# Nanobody mutations against the PRC barrel domain of RimM

The target is the PRC barrel domain of ribosome maturation factor RimM from Nostoc punctiforme.

Target sequence: EDEYHVLDLIGLEVFMQASGELVGTVVDIIPAGNDLLEVKLHPSFTTDKKQKTVLIPFVEAIAPVVDLKSNRIEITPPPGL

Starting nanobody, numbered sequentially rather than by an antibody scheme: QVQLQESGGGLVQPGGSLRLSCAASGFSVRVWMMSWVRQAPGEGREWVSSILWSDGGTYYDDSVKGRFTIARDNVKNTLYLLMDSLKSDDTAVYYCTTLALPDGTGLMLQVWGQGTQVTVSS

In silico complex, binder last:
């Protein structure tokens, strides 16, 4: 049975897979066919106080790792960034 | 800075087709992905499709898979959304957005266009 709820993702920390840097924290989910993660950026990833969050599509190629036990999502910007 | 300009929206009958364009300018940042996101009146934003910049991989929401095609022109830095078999449920403002990491800063930047209205009505 499908018991995964959007609330399981709220509060997870989002990390760059390649560097291990903390990007931010999931603060909301925008439900659609595939959800969008609303991620509040860590201050080191933004200077724009008016745009404190980013929207990341919750798909395997973009966010391949979800580890609820470790409170962690990993995202995969391409190498060379 | 990166700026995005959408075009190509309009009024179309059910079953019709449209092509949306999103011209990107400002080349001081590395782009991770470009996406189309739509919002109908009184509703939240819905992801439609994304293309990853490095390898051109394309991804679609299930509601549009098989009907919409995302594509880019690397020479013109233009993103397209080719919409076929349009339905009334596709009526929305369609936004182009870019998620990028500026060189040497570590910052993550999301830039949005102003949106283009697509209306599908019988």
């Amino acid at each position: 049975e499908d018991e995964y709820h959007v609330l399981d993702l709220i509060g997870l920390e989002v990390f760059m897979q390649a560097s291990g840097e903390l990007v931010g924290t999931v603060v909301d989910i925008i439900p659609a066919g595939n959800d969008l993660l609303e991620v509040k950026l860590h201050p080191s990833f933004t200077t724009d106080k008016k745009q404190k969050t980013v929207l990341i599509p919750f798909v395997e190629a973009i966010a391949p790792v979800v580890d609820l036990k470790s409170n962690r999502i990993e995202i995969t910007p391409p190498p060379g960034l | 800075q990166v700026q995005l300009q959408e075009s190509g929206g309009g009024l179309v009958q059910p079953g019709g087709s449209l092509r949306l364009s999103c011209a990107a300018s400002g080349f001081s940042v590395r782009v991770w992905m470009m996406s189309w996101v739509r919002q109908a009146p009184g509703e939240g934003r819905e992801w439609v499709s994304s293309i990853l910049w490095s390898d051109g991989g394309t991804y679609y929401d299930d509601s549009v898979k098989g009907r919409f095609t995302i594509a880019r022109d690397n020479v013109k830095n233009t993103l397209y959304l080719l919409m076929d078999s349009l339905k009334s449920d596709d009526t929305a403002v369609y936004y182009c957005t870019t998620l990028a990491l500026p060189d040497g800063t570590g910052l993550m930047l999301q830039v949005w266009g102003q949106g283009t209205q697509v209306t599908v009505s019988s």

All structures and outcomes here are predictions from a model, and none has been checked by experiment.

## CDR3 position 101 and CDR2 position 59

Round 1 mutates the binder's leucine 101 to phenylalanine. The leucine, in CDR3, lies against target Met16, Pro77 and Leu81. Computed binding goes up sharply, and this variant replaces the starting design as the baseline. Phe101 meets the same residues, so the likely explanation is that a broad aromatic ring fills this nonpolar patch more fully.

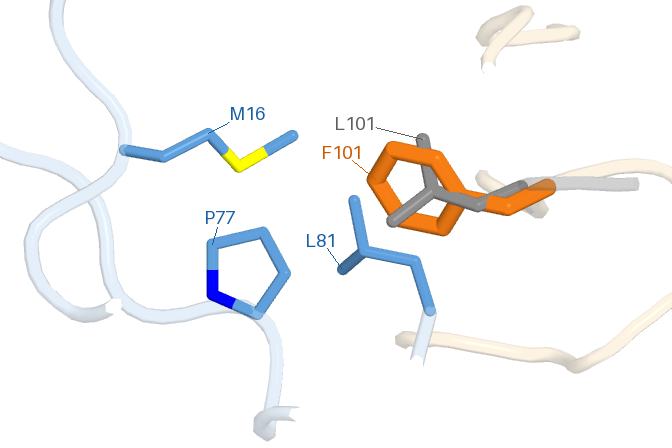
Leucine 101 to phenylalanine, with the old side chain in gray, the new one in orange, and target Met16, Pro77 and Leu81 in blue. Here and below, any dashes link polar atoms that lie close in one sampled model; the text counts only contacts that most of the models share.

Round 2 changes tyrosine 59 to leucine in CDR2, where the tyrosine touches target Val59 and Ala61. The variant scores above the baseline and takes its place. Binder Leu59 keeps the contact with target Ala61 and trades Val59 for Ile62. A branched aliphatic side chain may fit this hydrophobic loop more comfortably than a ring bearing a hydroxyl.

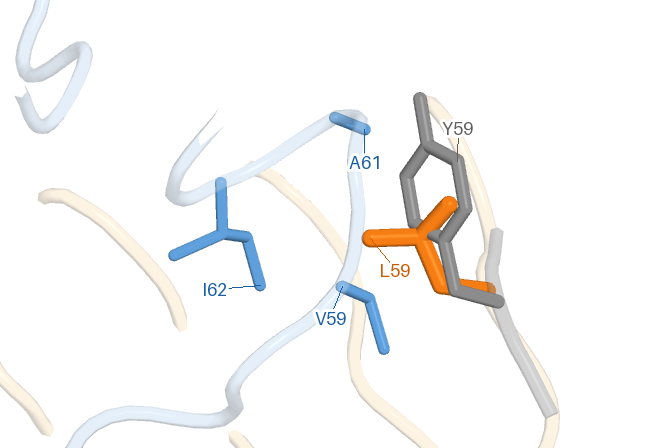
Tyrosine 59 to leucine, beside target Val59, Ala61 and Ile62.

## CDR1 position 32 and the CDR3 loop

Round 3 combines tryptophan 32 to glycine with leucine 107 to tryptophan. Trp32, in CDR1, covers target Ile62, Ile75, Thr76, Pro77 and Leu81, while Leu107, in CDR3, rests on target Phe45, Thr46 and Thr47. The modelled interaction gets much weaker, and neither mutation is kept. The binder can no longer be placed reliably on the target. Loss of the large indole ring at 32 is a plausible cause, but its effect cannot be separated from that of the added bulk at 107.

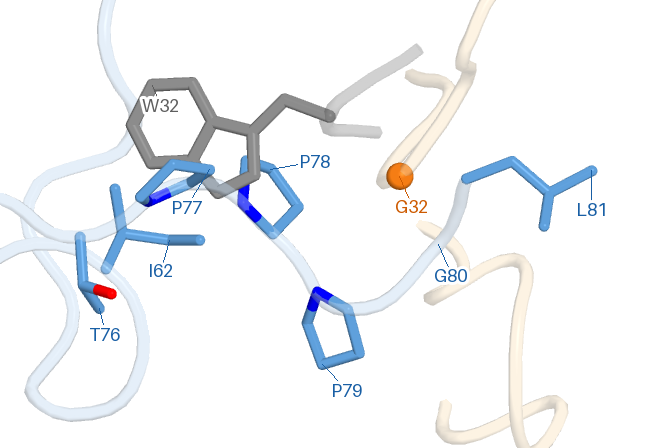
Tryptophan 32 to glycine, with target Ile62 and the stretch from Thr76 to Leu81.

Round 4 makes two CDR3 mutations, phenylalanine 101 to tyrosine and glutamine 110 to leucine. Phe101 sits on target Met16, Pro77 and Leu81. Gln110 lies along target Val54 and Leu55 and hydrogen-bonds to the Leu55 backbone. The pair scores far below the baseline and is dropped. No dependable complex emerges. Tyrosine brings a hydroxyl to a nonpolar patch, and a leucine side chain cannot form hydrogen bonds, so either could be responsible.

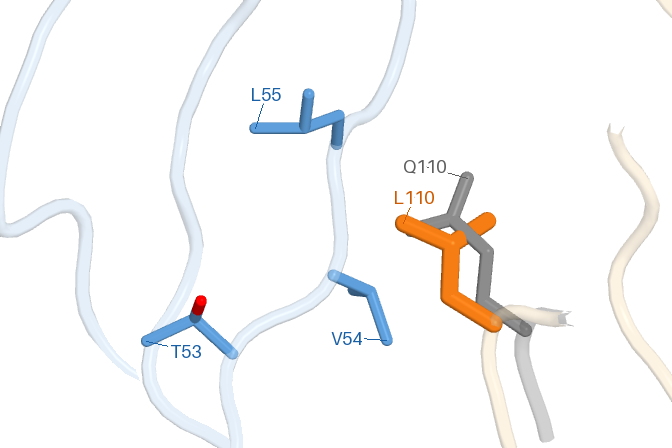
Glutamine 110 to leucine, with the variant overlaid on the earlier design's pose near target Thr53, Val54 and Leu55.

Round 5 changes the binder's leucine 107 to tyrosine, at the contact with target Phe45, Thr46 and Thr47. Computed binding is essentially unchanged, and the baseline keeps leucine. Tyr107 touches the same residues, which suggests that this site has room for a ring but gains little from one.

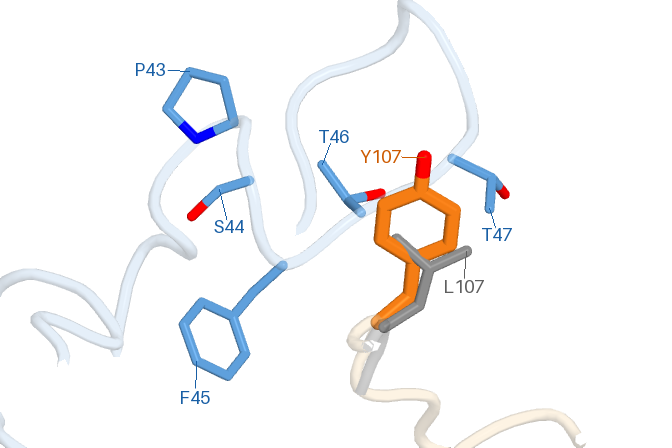
Leucine 107 to tyrosine, alongside target residues Pro43 to Thr47.

Round 6 mutates leucine 99 to asparagine in CDR3, where the leucine leans on target Val54. Computed binding goes down steeply, so leucine stays. Asn99 makes a hydrogen bond to the backbone of target Leu55 but gives up the Val54 contact. The new bond probably cannot repay both the lost packing and the cost of stripping water from an amide.

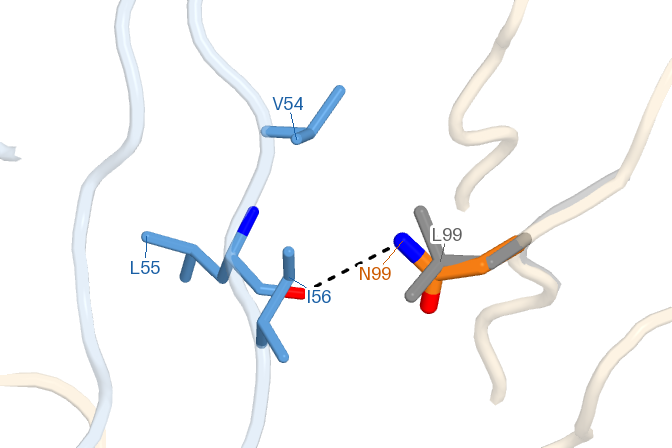
Leucine 99 to asparagine, near target Val54, Leu55 and Ile56.

Round 7 returns the binder's phenylalanine 101 to leucine, taking the ring off target Met16, Pro77 and Leu81. The modelled interaction becomes far weaker, and phenylalanine is retained. Leu101 only grazes those residues. This mirrors round 1 and supports the idea that the patch needs the larger side chain.

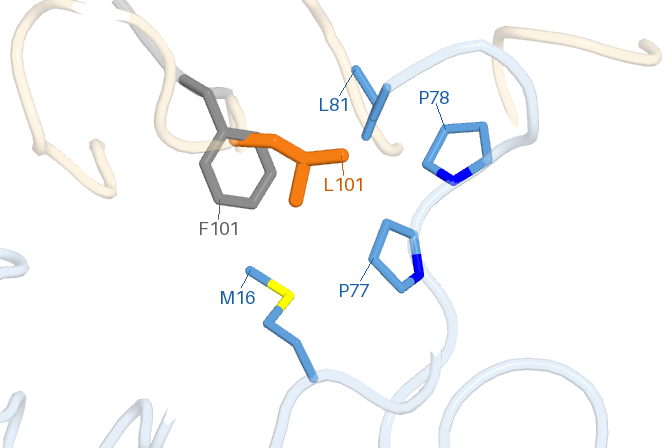
Phenylalanine 101 to leucine, with target Met16, Pro77, Pro78 and Leu81.

Round 8 changes the binder's leucine 99 to methionine, again at the contact with target Val54. The variant scores about level with the baseline and is not adopted. Met99 preserves that contact. Taken with round 6, this suggests that nonpolar character matters more here than exact shape.

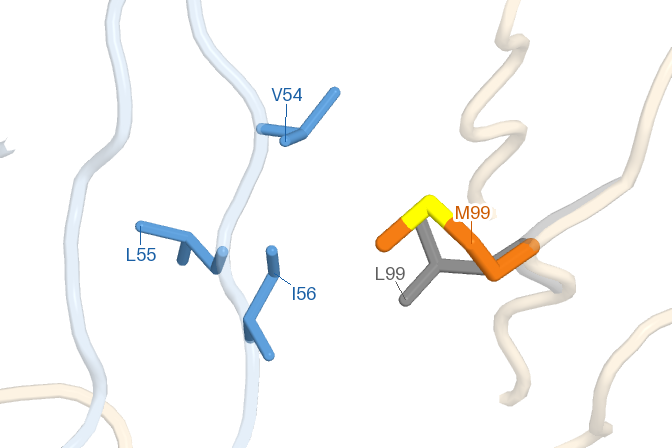
Leucine 99 to methionine, near target Val54, Leu55 and Ile56.

Round 9 pairs aspartate 103 to arginine with glycine 106 to lysine, both in CDR3. Asp103 has no lasting contact with the target, and Gly106 only brushes target Ser44 and Phe45. Computed binding goes up, and both mutations enter the baseline. Lys106 forms a salt bridge with target Glu21 and lies against Ser44 and Phe45 in a target helix, while Arg103 finds no steady partner. Lysine suits such a site because it offers a charged tip on a nonpolar stem. The contacts point to position 106, but neither mutation is tested alone, so the gain belongs to the pair.

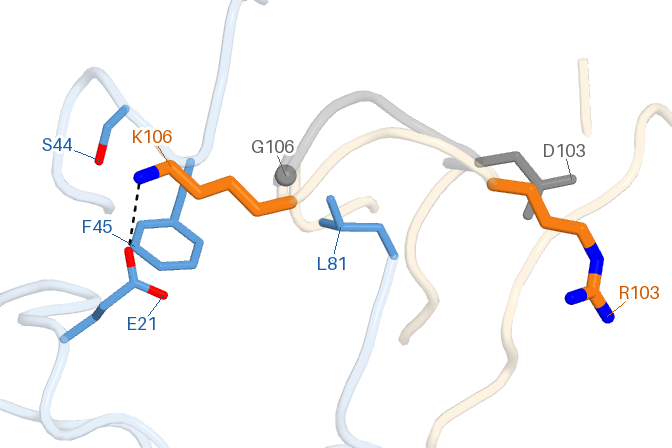
Glycine 106 to lysine and aspartate 103 to arginine, with target Glu21, Ser44, Phe45 and Leu81.

## The target's C-terminal loop, Phe45 and the Val54 strand

Round 10 combines arginine 30 to tryptophan with methionine 108 to threonine. Arg30, in CDR1, hydrogen-bonds to the backbone of target Pro78 and Gly80 and touches Leu81. Met108, in CDR3, nestles against target Leu41 and Val54, and its backbone hydrogen-bonds to that of target Phe45. The variant scores far below the baseline and is set aside. Its binding geometry is uncertain. The cause could be the loss of arginine's hydrogen bonds, the shorter and more polar side chain at 108, or both.

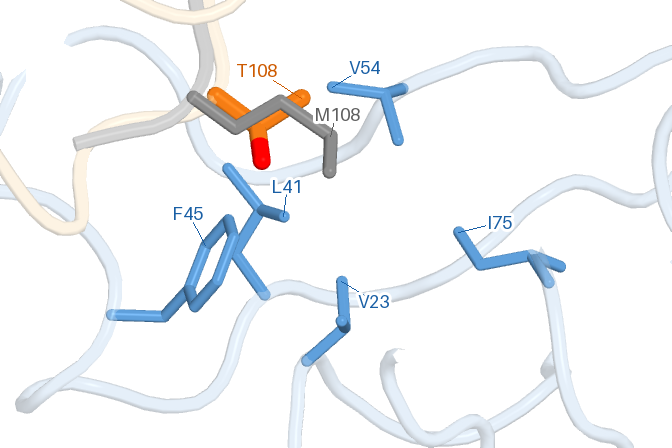
Methionine 108 to threonine, among target Val23, Leu41, Phe45, Val54 and Ile75.

Round 11 mutates the binder's valine 31 to proline and methionine 108 to glycine. Val31, in CDR1, hardly reaches target Pro78, whereas Met108 engages target Leu41, Phe45 and Val54. The modelled interaction weakens greatly, and the baseline stands. The prediction settles on no clear arrangement of the two proteins. Glycine removes the side-chain packing at 108, and proline may also distort CDR1, but this round cannot tell these effects apart.

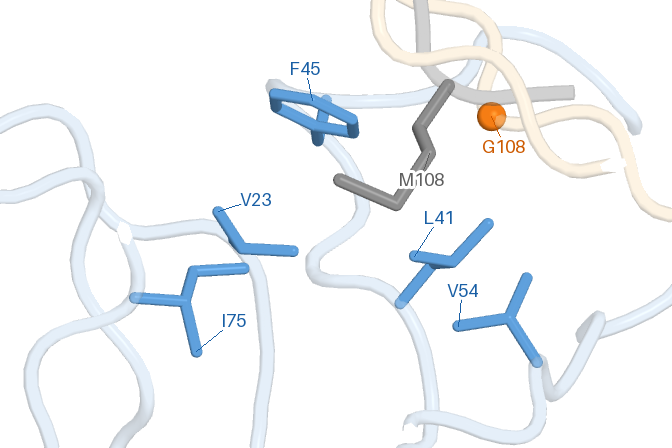
Methionine 108 to glycine, among target Val23, Leu41, Phe45, Val54 and Ile75.

Round 12 changes the binder's arginine 30 to histidine, where the arginine bonds to the backbone of target Pro78 and Gly80 and rests on Leu81. Computed binding goes down, and arginine stays. His30 still touches Leu81 but makes neither hydrogen bond, probably because it is too short to reach those carbonyl groups.

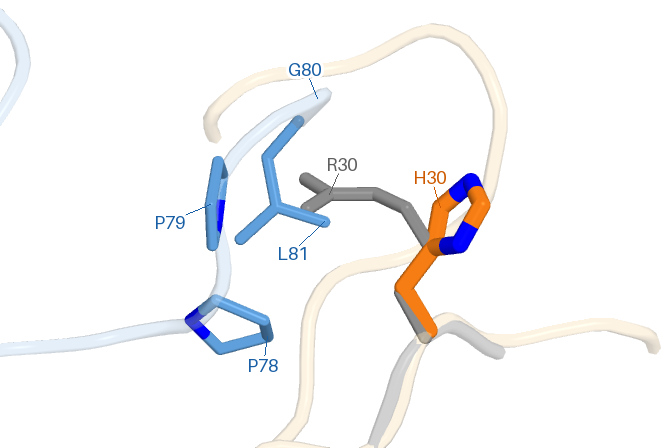
Arginine 30 to histidine, beside target Pro78, Pro79, Gly80 and Leu81.

Round 13 mutates the same arginine 30 to asparagine, with the same target contacts at stake. This variant also scores below the baseline and is not kept. Like histidine, Asn30 holds on to target Leu81 and loses the backbone bonds. Being able to donate a hydrogen bond seems insufficient without arginine's length, and perhaps its charge.

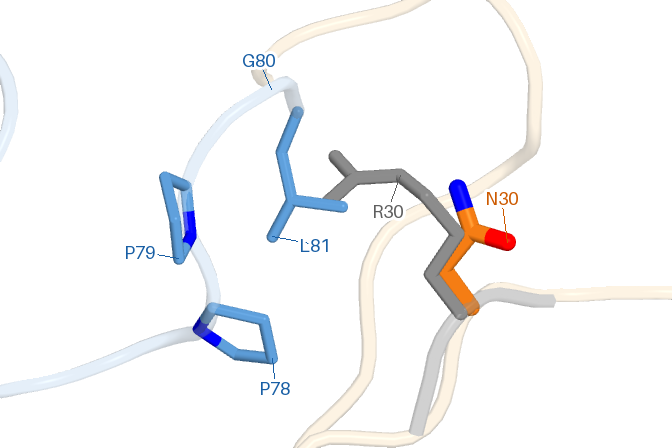
Arginine 30 to asparagine, beside target residues Pro78 to Leu81.

Round 14 changes the binder's glutamine 110 to alanine. The glutamine lies across target Val54 and Leu55 and bonds to the Leu55 backbone. Computed binding goes down by a wide margin, so glutamine remains. Ala110 touches only Val54, and binder Lys106 also loses its packing against target Ser44 and Phe45. Gln110 may help hold CDR3 in place along the target strand.

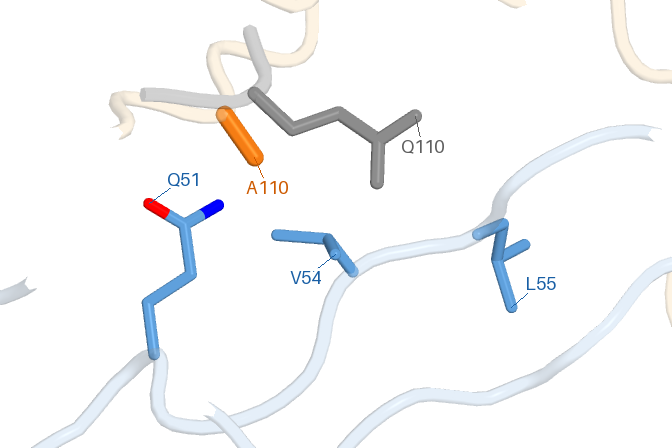
Glutamine 110 to alanine, with target Gln51, Val54 and Leu55.

Round 15 joins two binder mutations, arginine 30 to histidine and leucine 59 to tyrosine. Arg30 contacts target Pro78, Gly80 and Leu81, and Leu59 sits against target Ala61 and Ile62. The modelled interaction gets much weaker, and both are discarded. His30 again keeps only target Leu81, while Tyr59 shifts back to target Val59 and Ala61. The drop is larger than with histidine alone in round 12, which agrees with the preference for leucine in round 2.

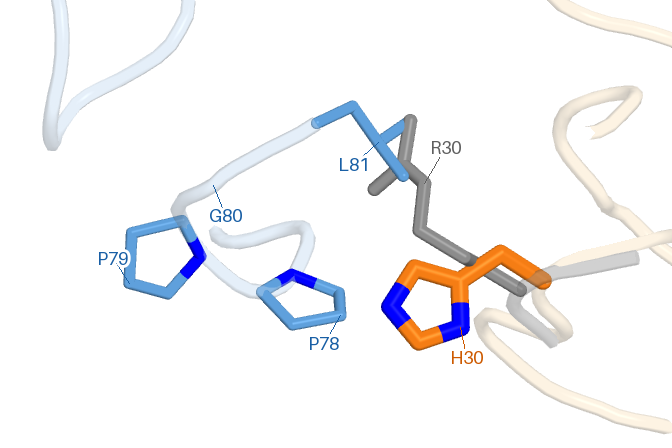
Arginine 30 to histidine in the double mutant, near target residues Pro78 to Leu81.

Round 16 mutates the binder's glutamine 110 to histidine, at its contact with target Val54 and Leu55. The variant scores far below the baseline, which is left as it is. Yet His110 keeps both the packing and the hydrogen bond to the Leu55 backbone. Elsewhere, binder Arg30 loses its bond to target Pro78, but the contacts do not readily explain so large a drop.

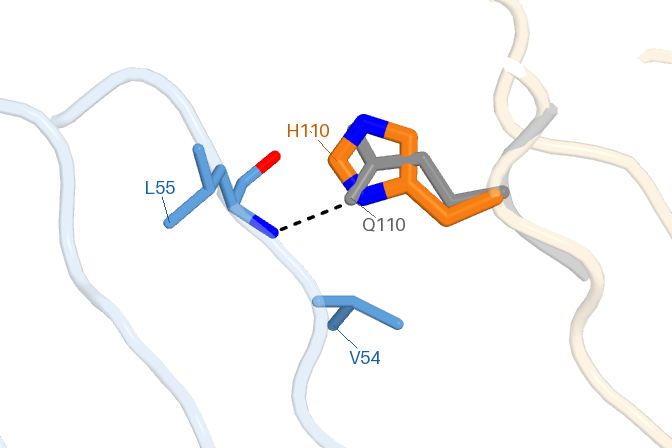
Glutamine 110 to histidine, against target Val54 and Leu55.

Round 17 combines the binder mutations tryptophan 32 to histidine and leucine 99 to valine. Trp32 now spans target Ile56, Ile62 and Ile75 through Pro78 and bonds to the Thr76 backbone, while Leu99 touches target Val54. Computed binding goes down sharply, and neither mutation is carried forward. His32 bonds to the backbone of target Thr76 and Pro77 but no longer reaches Ile56 or Ile75, and Val99 only skims target Val54 and Leu55. Both side chains are smaller, so lost hydrophobic packing is a likely cause, though the share of each is unknown.

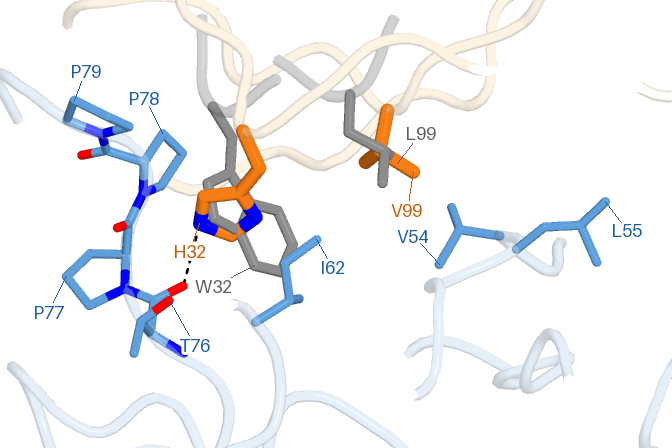
Tryptophan 32 to histidine and leucine 99 to valine, with target Val54, Leu55, Ile62 and Thr76 through Pro79.

Round 18 changes the binder's methionine 108 to glycine on its own, removing the side chain that meets target Leu41 and Val54. The modelled interaction becomes far weaker, and methionine stays. As in round 11, there is no trustworthy bound structure, so this mutation is damaging even without the proline at 31. The methionine probably anchors CDR3, and glycine may also loosen the backbone that pairs with target Phe45.

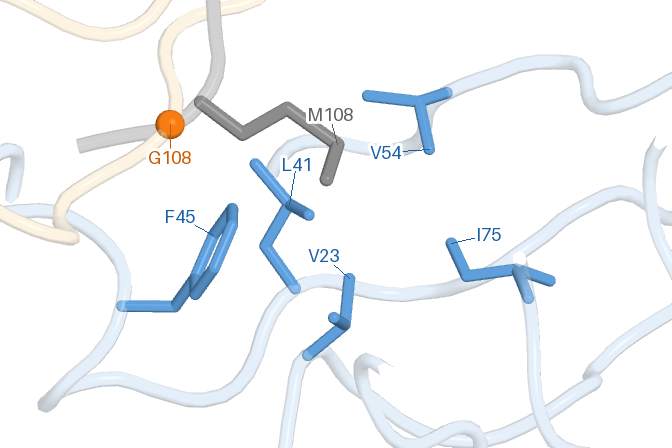
Methionine 108 to glycine alone, among target Val23, Leu41, Phe45, Val54 and Ile75.

## The whole interface

The best design in the series is the baseline from round 9. It carries tyrosine 59 to leucine, leucine 101 to phenylalanine, aspartate 103 to arginine and glycine 106 to lysine. It scores far above the starting design, and its interface is predicted with confidence.

Final sequence: QVQLQESGGGLVQPGGSLRLSCAASGFSVRVWMMSWVRQAPGEGREWVSSILWSDGGTLYDDSVKGRFTIARDNVKNTLYLLMDSLKSDDTAVYYCTTLAFPRGTKLMLQVWGQGTQVTVSS

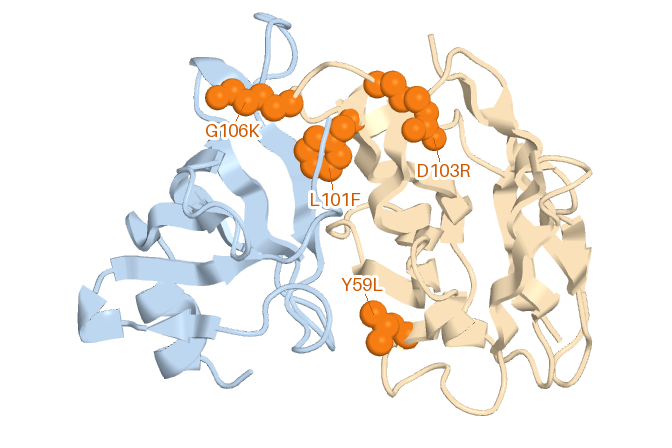
The final complex, with the target in pale blue, the binder in pale orange, and the side chains that differ from the start as orange spheres.

The predictions favor a binder that covers this target's nonpolar patches with large hydrophobic side chains. The clearest cases are phenylalanine at 101, against target Met16 and Pro77, and methionine at 108, against target Leu41 and Val54. Leucine or methionine at 99 suits target Val54, and leucine does better than tyrosine at 59. Tryptophan at 32 makes broad contact around target Ile62 and Pro77, although it is replaced only in double mutants. Position 107 accepts either leucine or tyrosine.

The favored polar residues are long ones with specific partners. Arginine at 30 reaches the backbone of the target's C-terminal loop, and glutamine at 110 bonds to the backbone of target Leu55. Lysine at 106 pairs with target Glu21, though its predicted benefit is seen only together with arginine at 103.

The predictions argue against shrinking the side chains at 101 and 108, placing a polar residue such as asparagine at 99, or shortening the side chain at 30. They also disfavor replacing glutamine at 110, even with a histidine that appears to make the same contacts.